# Side-chain chemistry at the interface of a thioredoxin minibinder

A cysteine, the first of the pair in the characteristic thioredoxin active-site motif, is the most distinctive residue of the site studied here. The target is a thioredoxin from Blautia, and the binder is a 74-residue minibinder. Every structure and every effect on binding described below comes from computation rather than measurement.

Target sequence: MAERLNSETFKEKAFQPGKLTLIDFYSDSCVPCKRMVPVFAKLEEKYGDQIYIGKINVAYEQNLVEEYKVMSAPTLIFLKDGKQIERLTGAKKAAELEEIIDKNI

Starting binder: DKKIIKVEVYFELLGKKYERRITFTNNIFTQEDGSSDGDVSVNGMILFDDKPVLLVQKGDKEYLVPPRYIELDN

A model of the two together, with the target as the first chain:
């Protein structure tokens, strides 16, 4: 289950050394964002603790929205060792994300 | 005890200009049907550094769109 983060917990959890992290920028009103919920559940089942998935509500974490220059939701950002590896916008299917994950775990 | 605020918002998305009516009833957002031109709809409005930003849905995305102009209905 994707964990909701704020600015402080983002610092704690999104930068685990050697761990591939997926951050979902979303809003409560975002219809396409809701389609990502079962996708993340599938990824968590498949990859277990090989990945970390967190989410950021754009209405509340405006400093992170600005820092990562998020212009739309969902925006999906893959991080590893403090670096942005990949960036995707719009709802995605599990297979698209699995391709990226397999290259980086 | 009902507080109704009606706002007309003017914005631009992907090179096109739009006008939509937004209604808040007791701080709950309600968009009027029939104002939609195609698949572009306003899902809500948030404040970014005390400036309004519209949440605008089109296709597989919800865009963060500063309005060009906002007008209160009388």
């Amino acid at each position: 289950m994707a964990e909701r983060l704020n600015s402080e917990t983002f610092k704690e959890k999104a930068f685990q050394p050697g761990k591939l992290t997926l951050i979902d920028f979303y809003s409560d009103s975002c219809v396409p964002c809701k389609r990502m919920v079962p996708v993340f559940a599938k990824l968590e089942e498949k990859y277990g603790d090989q990945i970390y998935i967190g989410k950021i509500n754009v209405a509340y974490e405006q400093n992170l929205v600005e820092e990562y220059k998020v212009m739309s939701a969902p925006t999906l950002i893959f991080l590893k060792d403090g670096k942005q590896i990949e960036r995707l916008t719009g709802a995605k299917k599990a297979a698209e994300l699995e391709e990226i994950i397999d290259k980086n775990i | 005890d009902k507080k109704i605020i009606k706002v007309e918002v003017y914005f631009e998305l992907l090179g096109k200009k739009y006008e939509r009516r937004i209604t808040f009833t007791n701080n709950i957002f309600t968009q009027e049907d029939g104002s939609s031109d195609g698949d572009v709809s306003v899902n809500g409005m948030i404040l970014f550094d005390d400036k309004p930003v519209l949440l605008v849905q089109k296709g597989d995305k919800e865009y963060l769109v500063p309005p060009r102009y906002i007008e209160l209905d009388n």

In the starting model, the binder's sixth strand makes backbone hydrogen bonds with the target's Met71 and Ala73, and its Glu62 lies against the target's Cys30. The fourth strand meets the target helix bearing Gln62, Val65 and Glu66. All mutations are in the binder. Each variant is made from, and compared with, the current lead, which is initially the starting design.

## Lysine in place of Ile28, phenylalanine in place of Lys61 and Leu64

Should these three mutations be adopted, the target is predicted to be held about equally tightly. Position 28 makes no lasting contact either way. Phe61 rests on the target's Thr89 and Gly90 but lacks the lysine's hydrogen bond to Thr89 and contact with Ser72. Phe64 keeps the backbone bond to the target's Met71 and extends its packing to Val58, Val70, Ser72 and Ala73. Gains and losses may cancel, and the lead is unchanged.

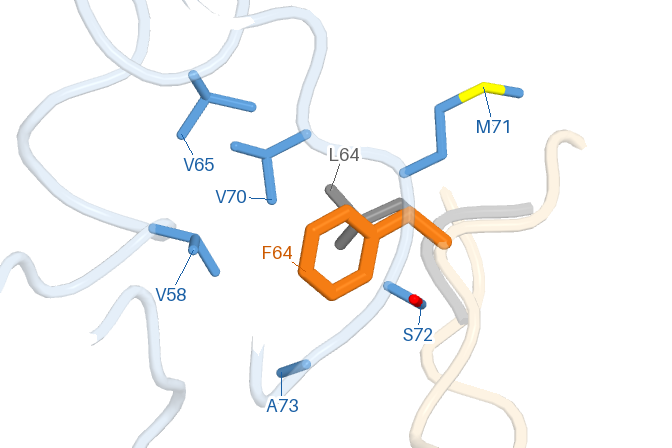
Phenylalanine (orange) in place of Leu64 (gray), with target residues in blue, including Val58, Val70 and Met71. Dashes in these pictures mark polar contacts in a single prediction; a bond that most other predictions lack is treated as absent in the text.

## Isoleucine in place of Gln31

Summed up in a word, the prediction for this mutation is worse, and by a wide margin. Gln31, on the third strand, has no stable contact with the target. Ile31 forms a backbone hydrogen bond with the target's Val31 and touches Pro32, but the binder now docks differently, so these contacts do not simply add to the original interface. Glutamine stays.

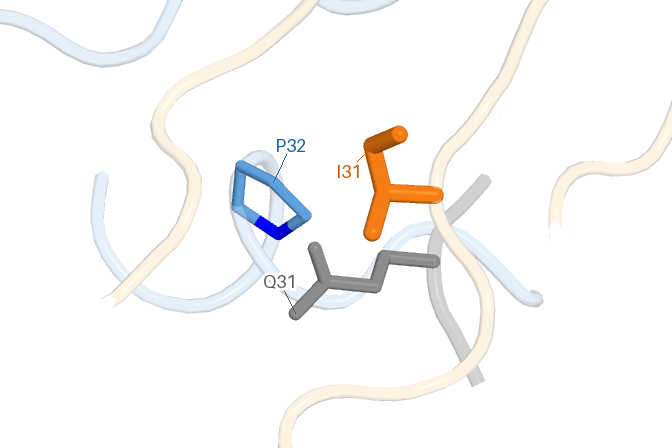
Isoleucine in place of Gln31 near the target's Pro32, with the old binder laid onto the new pose.

## Alanine in place of Leu64

Swap in alanine here and the binder is expected to end up far weaker, with no reliable docking. Leu64 both lies against the target's Met71 and hydrogen-bonds to its backbone. Alanine could still offer that backbone bond, so the likely loss is the hydrophobic bulk that leucine and phenylalanine share. Leucine is retained.

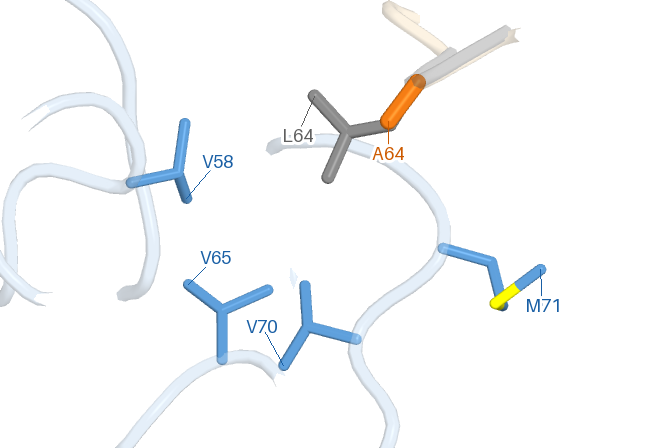
Alanine in place of Leu64, laid onto the earlier pose, with the target's Val58, Val65, Val70 and Met71.

## Asparagine in place of Phe48, glutamate in place of Asp60, serine in place of Glu62

In silico, this variant's affinity declines steeply, and its position on the target becomes uncertain. In the lead, Phe48 covers the target's Gln62 and Val65, Asp60 bonds to the backbone of Ala91, and Glu62 hydrogen-bonds to Ser27, Ser29 and the backbone of Cys30. Serine is probably too short to replace that glutamate, but no single mutation can be blamed, and none is kept.

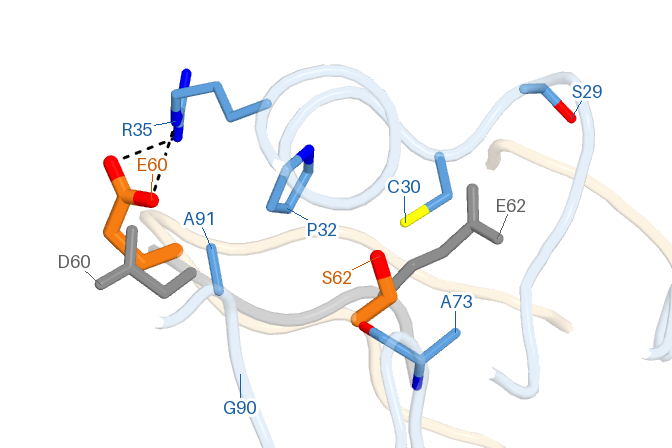
Serine in place of Glu62 and glutamate in place of Asp60, near the target's Ser29, Cys30, Arg35 and Ala91.

## Threonine in place of Phe48

Against the current lead, this mutation is predicted to bind more weakly. Threonine still touches the target's Gln62 but no longer reaches Val65. The binder's Leu47 also loses its backbone bond to the target's Gln62, and Gln57 leaves the target's Val31, although Leu64 gains Val58. The large ring appears to seat the fourth strand against the helix, and it stays.

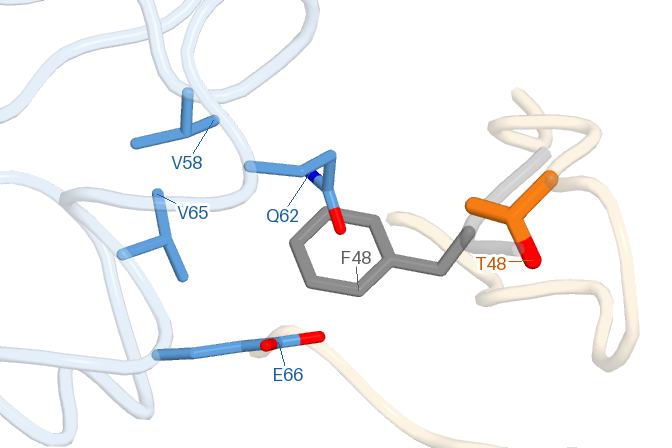
Threonine in place of Phe48, with the target's Val58, Gln62, Val65 and Glu66.

## Lysine in place of Asp49

Should this mutation be adopted, the target is expected to be held more tightly. Asp49, in a binder loop, puts a negative charge close to the target's Glu66. Lysine forms a salt bridge there instead, hydrogen-bonds to the target's Asn63 and, through a backbone bond, to Gln62, and lies against all three. Turning repulsion into attraction plausibly explains the gain. This variant becomes the current lead.

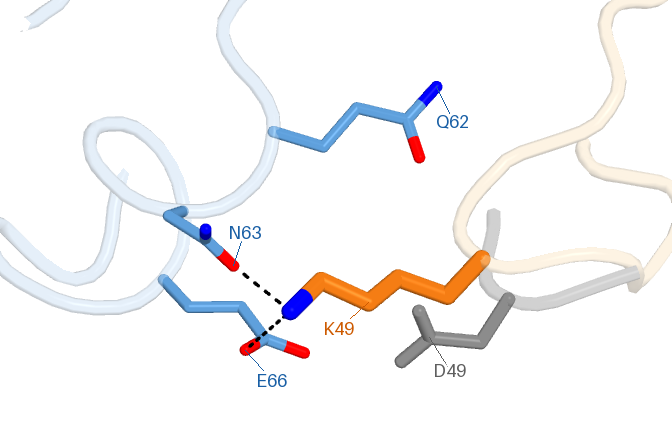
Lysine in place of Asp49, with the target's Gln62, Asn63 and Glu66.

## Serine in place of Lys61

In a word, the predicted effect is neutral. Lys61 lies across the target's Ser72, Thr89 and Gly90 and hydrogen-bonds to Thr89, whereas serine only grazes this region. The lysine's contacts therefore seem to contribute little, though the lead keeps it.

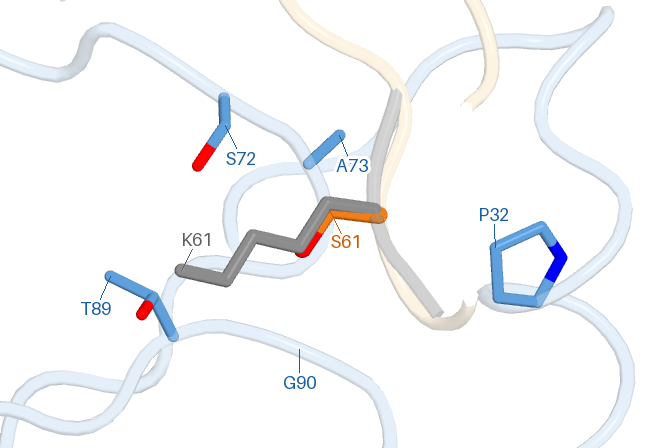
Serine in place of Lys61, with the target's Pro32, Ser72, Ala73, Thr89 and Gly90.

## Asparagine in place of Phe48, proline in place of Asp60, leucine in place of Glu62

Swap in these three and the binder is predicted to end up much weaker, without a dependable pose. Asparagine removes the ring from the target's helix, proline constrains the loop that bonds to the target's Ala91, and leucine cannot hydrogen-bond to its Ser27 and Ser29. Any of these could contribute, and all are set aside.

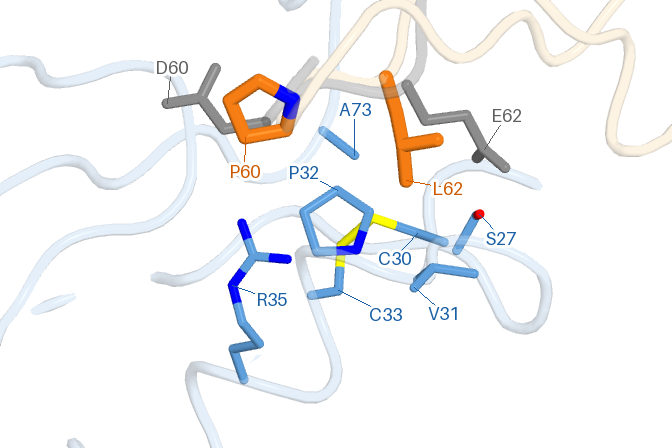
Leucine in place of Glu62 and proline in place of Asp60, laid onto the earlier pose near the target's Ser27, Cys30 and Arg35.

## Methionine in place of Leu64

In silico, this variant's affinity is on par with the current lead. Methionine preserves the packing and backbone bond with the target's Met71 and also reaches Val58. Together with the phenylalanine and alanine variants, this suggests that hydrophobic size matters more here than exact shape. Leucine remains.

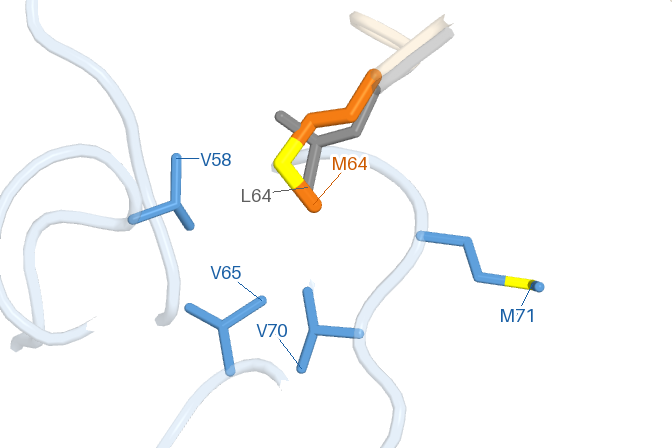
Methionine in place of Leu64, with the target's Val58, Val65, Val70 and Met71.

## Tyrosine in place of Ile28

Against the current lead, this mutation is computed to be roughly equivalent. Neither side chain has a persistent contact with the target, which probably explains the indifference of this third-strand position. The lead is unchanged.

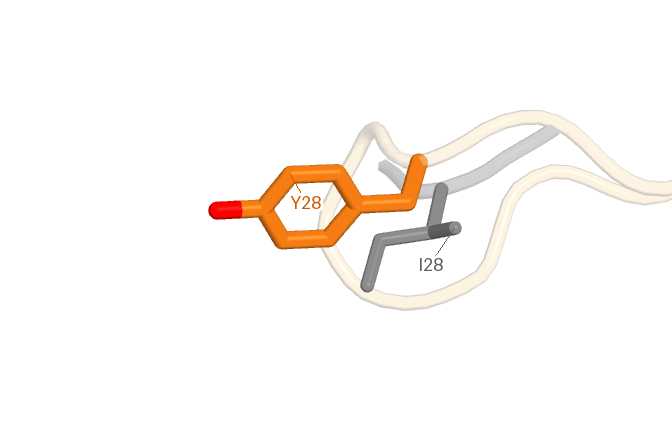
Tyrosine in place of Ile28, with no target residue close enough to be drawn.

## Asparagine in place of Phe48, phenylalanine in place of Leu55, alanine in place of Glu62

Should these mutations be adopted, the target is predicted to be held far more weakly, in no well-defined orientation. Leu55, on the fifth strand, only brushes the target's Ser27 and Ser29. The other two mutations remove the ring on the target's Val65 and the carboxylate that bonds to those serines, making them the likelier causes. The variant is dropped.

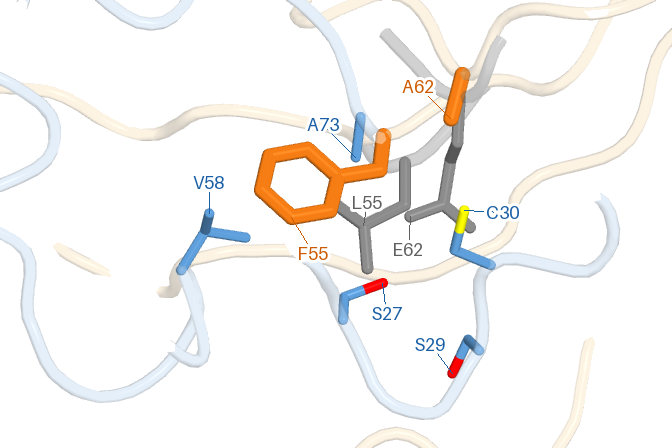
Alanine in place of Glu62 and phenylalanine in place of Leu55, near the target's Ser27, Ser29, Cys30 and Val58.

## Phenylalanine in place of Leu55

The one-word prediction for this mutation alone is neutral. The ring settles against the target's Ser27 and Val58, where leucine makes only glancing contact, yet brings no clear benefit and is not adopted. Its tolerance points further toward binder positions 48 and 62 in the preceding variant.

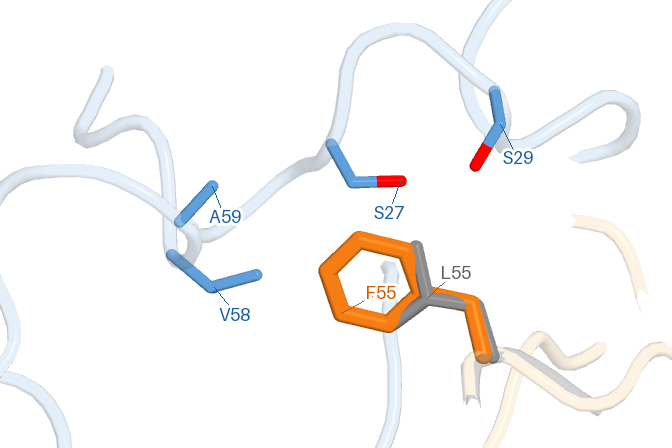
Phenylalanine in place of Leu55, with the target's Ser27, Ser29, Val58 and Ala59.

## Phenylalanine in place of Asn43, glycine in place of Leu55, tryptophan in place of Tyr63

Swap in this set and the modelled binder ends up far weaker, with no trustworthy placement. Phenylalanine cannot reproduce the hydrogen bond from Asn43 to the backbone of the target's Ser29. Glycine may destabilize the fifth strand, and tryptophan may crowd the target's Ser72, on which Tyr63 rests. These effects cannot be separated, and the lead stands.

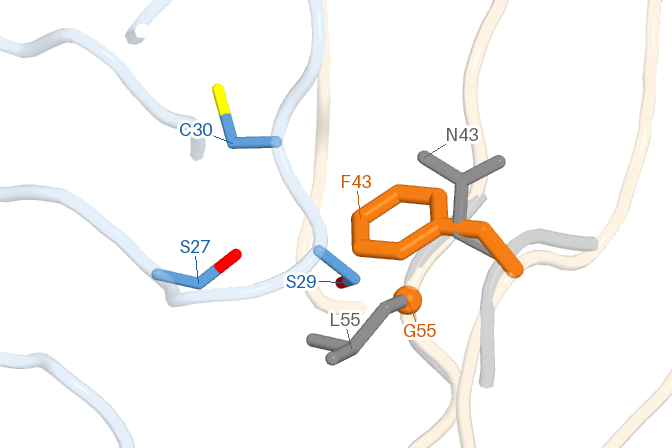
Phenylalanine in place of Asn43 and glycine in place of Leu55, laid onto the earlier pose near the target's Ser27, Ser29 and Cys30.

## Lysine in place of Ile46, alanine in place of Lys49, isoleucine in place of Leu55

In silico, affinity falls sharply relative to the current lead, and no convincing complex emerges. Lys46 puts a charge where isoleucine makes a nonpolar contact with the target's Ala59, and Ala49 cannot form the salt bridge to its Glu66. Both are plausible costs, but neither is isolated from the other or from Ile55. None is carried forward.

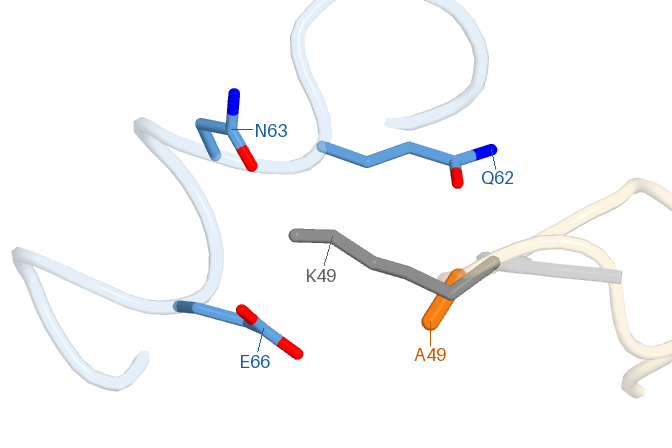
Alanine in place of Lys49, laid onto the earlier pose, with the target's Gln62, Asn63 and Glu66.

## Leucine in place of Phe48, aspartate in place of Leu55, tyrosine in place of Gln57

Against the current lead, this combination is predicted to be much weaker, and its docking is unresolved. Leucine offers the target's helix less surface than Phe48, aspartate may bring a charge close to the binder's own Glu62, and tyrosine is bulkier than the glutamine lying on the target's Val31. The cause remains open, and the lead is retained.

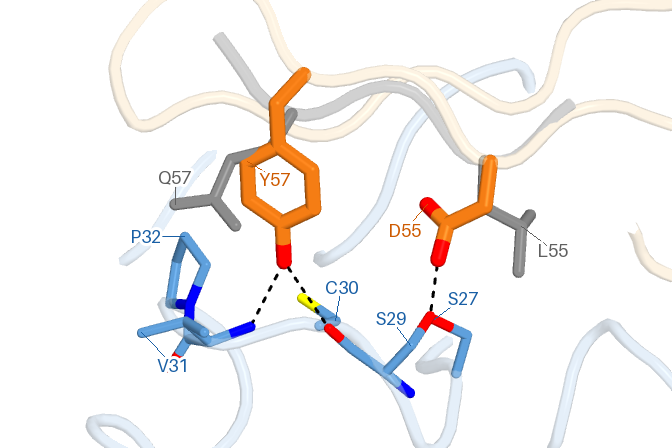
Tyrosine in place of Gln57 and aspartate in place of Leu55, near the target's Ser27, Ser29, Val31 and Pro32.

## Glycine in place of Asp1, serine in place of Lys61, phenylalanine in place of Tyr63

Should these mutations be adopted, the target is expected to be held more tightly. Position 1 has no steady contact, Ser61 again only skims the target, and Phe63 rests on the target's Ser72 as tyrosine does. Elsewhere, Gln57 gains the target's Pro32, and Asp60 now shows a salt bridge with its Arg35. The mutated residues' own contacts do not explain the gain, and serine alone is neutral, so no one mutation earns the credit. All three enter the current lead.

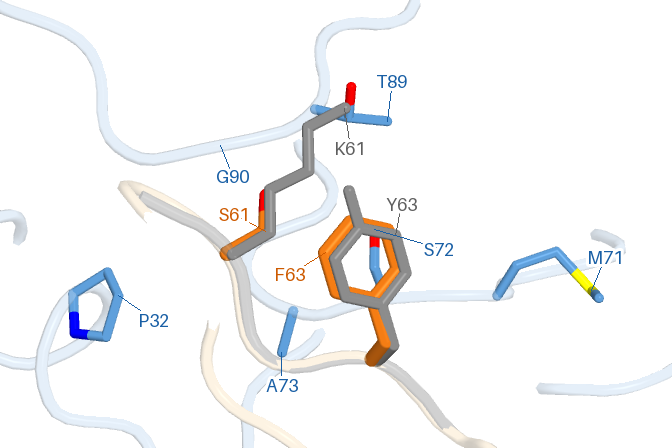
Serine in place of Lys61 and phenylalanine in place of Tyr63, near the target's Pro32, Met71, Ser72 and Thr89.

## Threonine in place of Asp60, glutamate in place of Ser61, aspartate in place of Glu62

In a word, the prediction is worse, and greatly so, with no secure pose. Threonine lacks the charge that pairs Asp60 with the target's Arg35, and Glu61 adds an acid where serine has little contact. Asp62 keeps its charge but, being one methylene shorter, may not reach the target's Ser27 and Ser29. Their shares are unknown, and the variant is discarded.

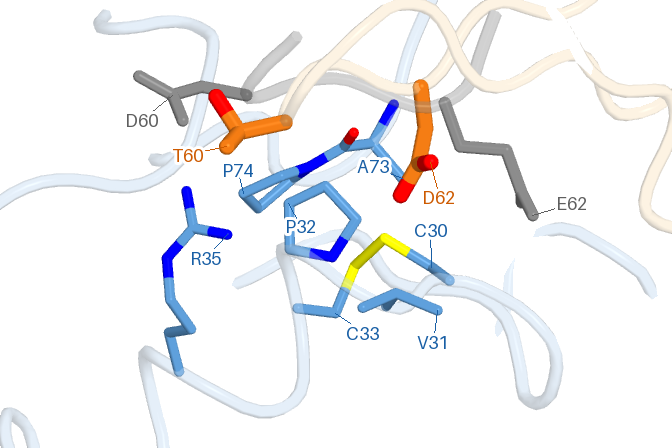
Aspartate in place of Glu62 and threonine in place of Asp60, laid onto the earlier pose near the target's Cys30, Arg35 and Ala73.

## Tyrosine in place of Phe48, glutamine in place of Lys49, valine in place of Gln57

Swap in these residues and the binder is computed to end up far weaker, again without a credible docking. Tyrosine adds a hydroxyl to the ring near the target's Val65, glutamine cannot form a salt bridge with its Glu66, and valine may fall short of its Val31 and Pro32. The losses may compound, and the lead stays.

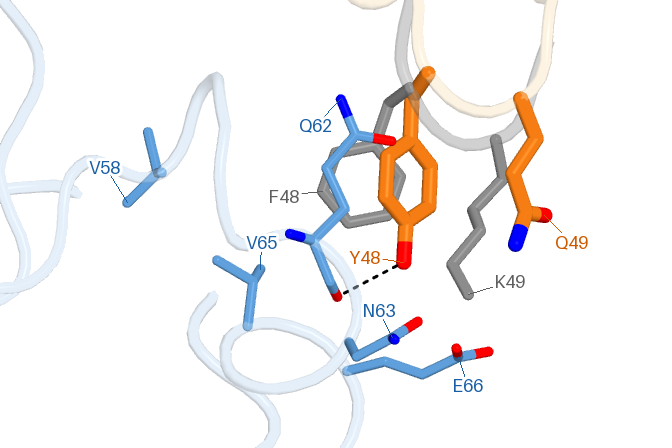
Tyrosine in place of Phe48 and glutamine in place of Lys49, near the target's Gln62, Asn63, Val65 and Glu66.

## Valine in place of Leu47, glutamine in place of Phe48, isoleucine in place of Asp60

In silico, this variant's affinity declines greatly. Val47 preserves the backbone bond to the target's Gln62, but Gln48 loses the target's Val65 and Glu66. Ile60 keeps the backbone bond to the target's Ala91 while giving up the salt bridge with Arg35. The binder's Lys49 also loses its hydrogen bond to the target's Asn63, and Gln57 leaves the target's Val31. The interface seems to loosen at both ends, and the variant is not kept.

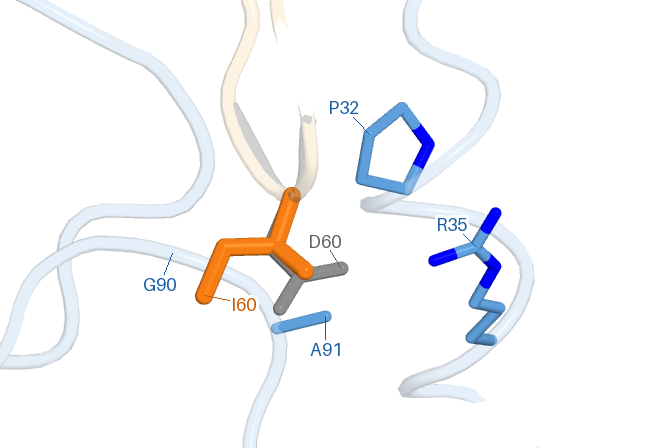
Isoleucine in place of Asp60, with the target's Pro32, Arg35, Gly90 and Ala91.

## The resulting design and the target's preferences

The best design carries glycine in place of Asp1, lysine in place of Asp49, serine in place of Lys61 and phenylalanine in place of Tyr63. It is predicted to bind far better than the starting design, through a confidently modelled interface.

Final binder: GKKIIKVEVYFELLGKKYERRITFTNNIFTQEDGSSDGDVSVNGMILFKDKPVLLVQKGDSEFLVPPRYIELDN

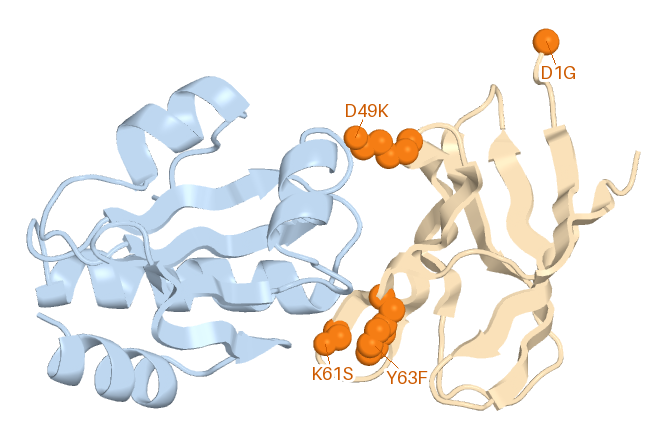
The whole final complex, with the target pale blue, the binder pale orange and side chains that differ from the start as orange spheres.

The predictions favor a large hydrophobic side chain at binder position 64, against the target's Met71, where leucine, methionine and apparently phenylalanine all serve. At the target's helix they favor phenylalanine at binder position 48, covering Val65, and lysine at 49, pairing with Glu66. Single mutations support all three preferences.

They also favor keeping the binder's Glu62 by the target's Ser27, Ser29 and Cys30, and its Asp60 by Arg35, although these are changed only in combinations. The same caution applies to the binder's supporting residues Asn43, Ile46 and Gln57, and to the aromatic ring at 63. Binder positions 28, 55 and 61 tolerate the single mutations tried, and extra contacts alone do not guarantee a predicted gain. The features to avoid are a small side chain at binder position 64, a small or polar one at 48, a negative charge facing the target's Glu66, and isoleucine at binder position 31, which changes the modelled pose.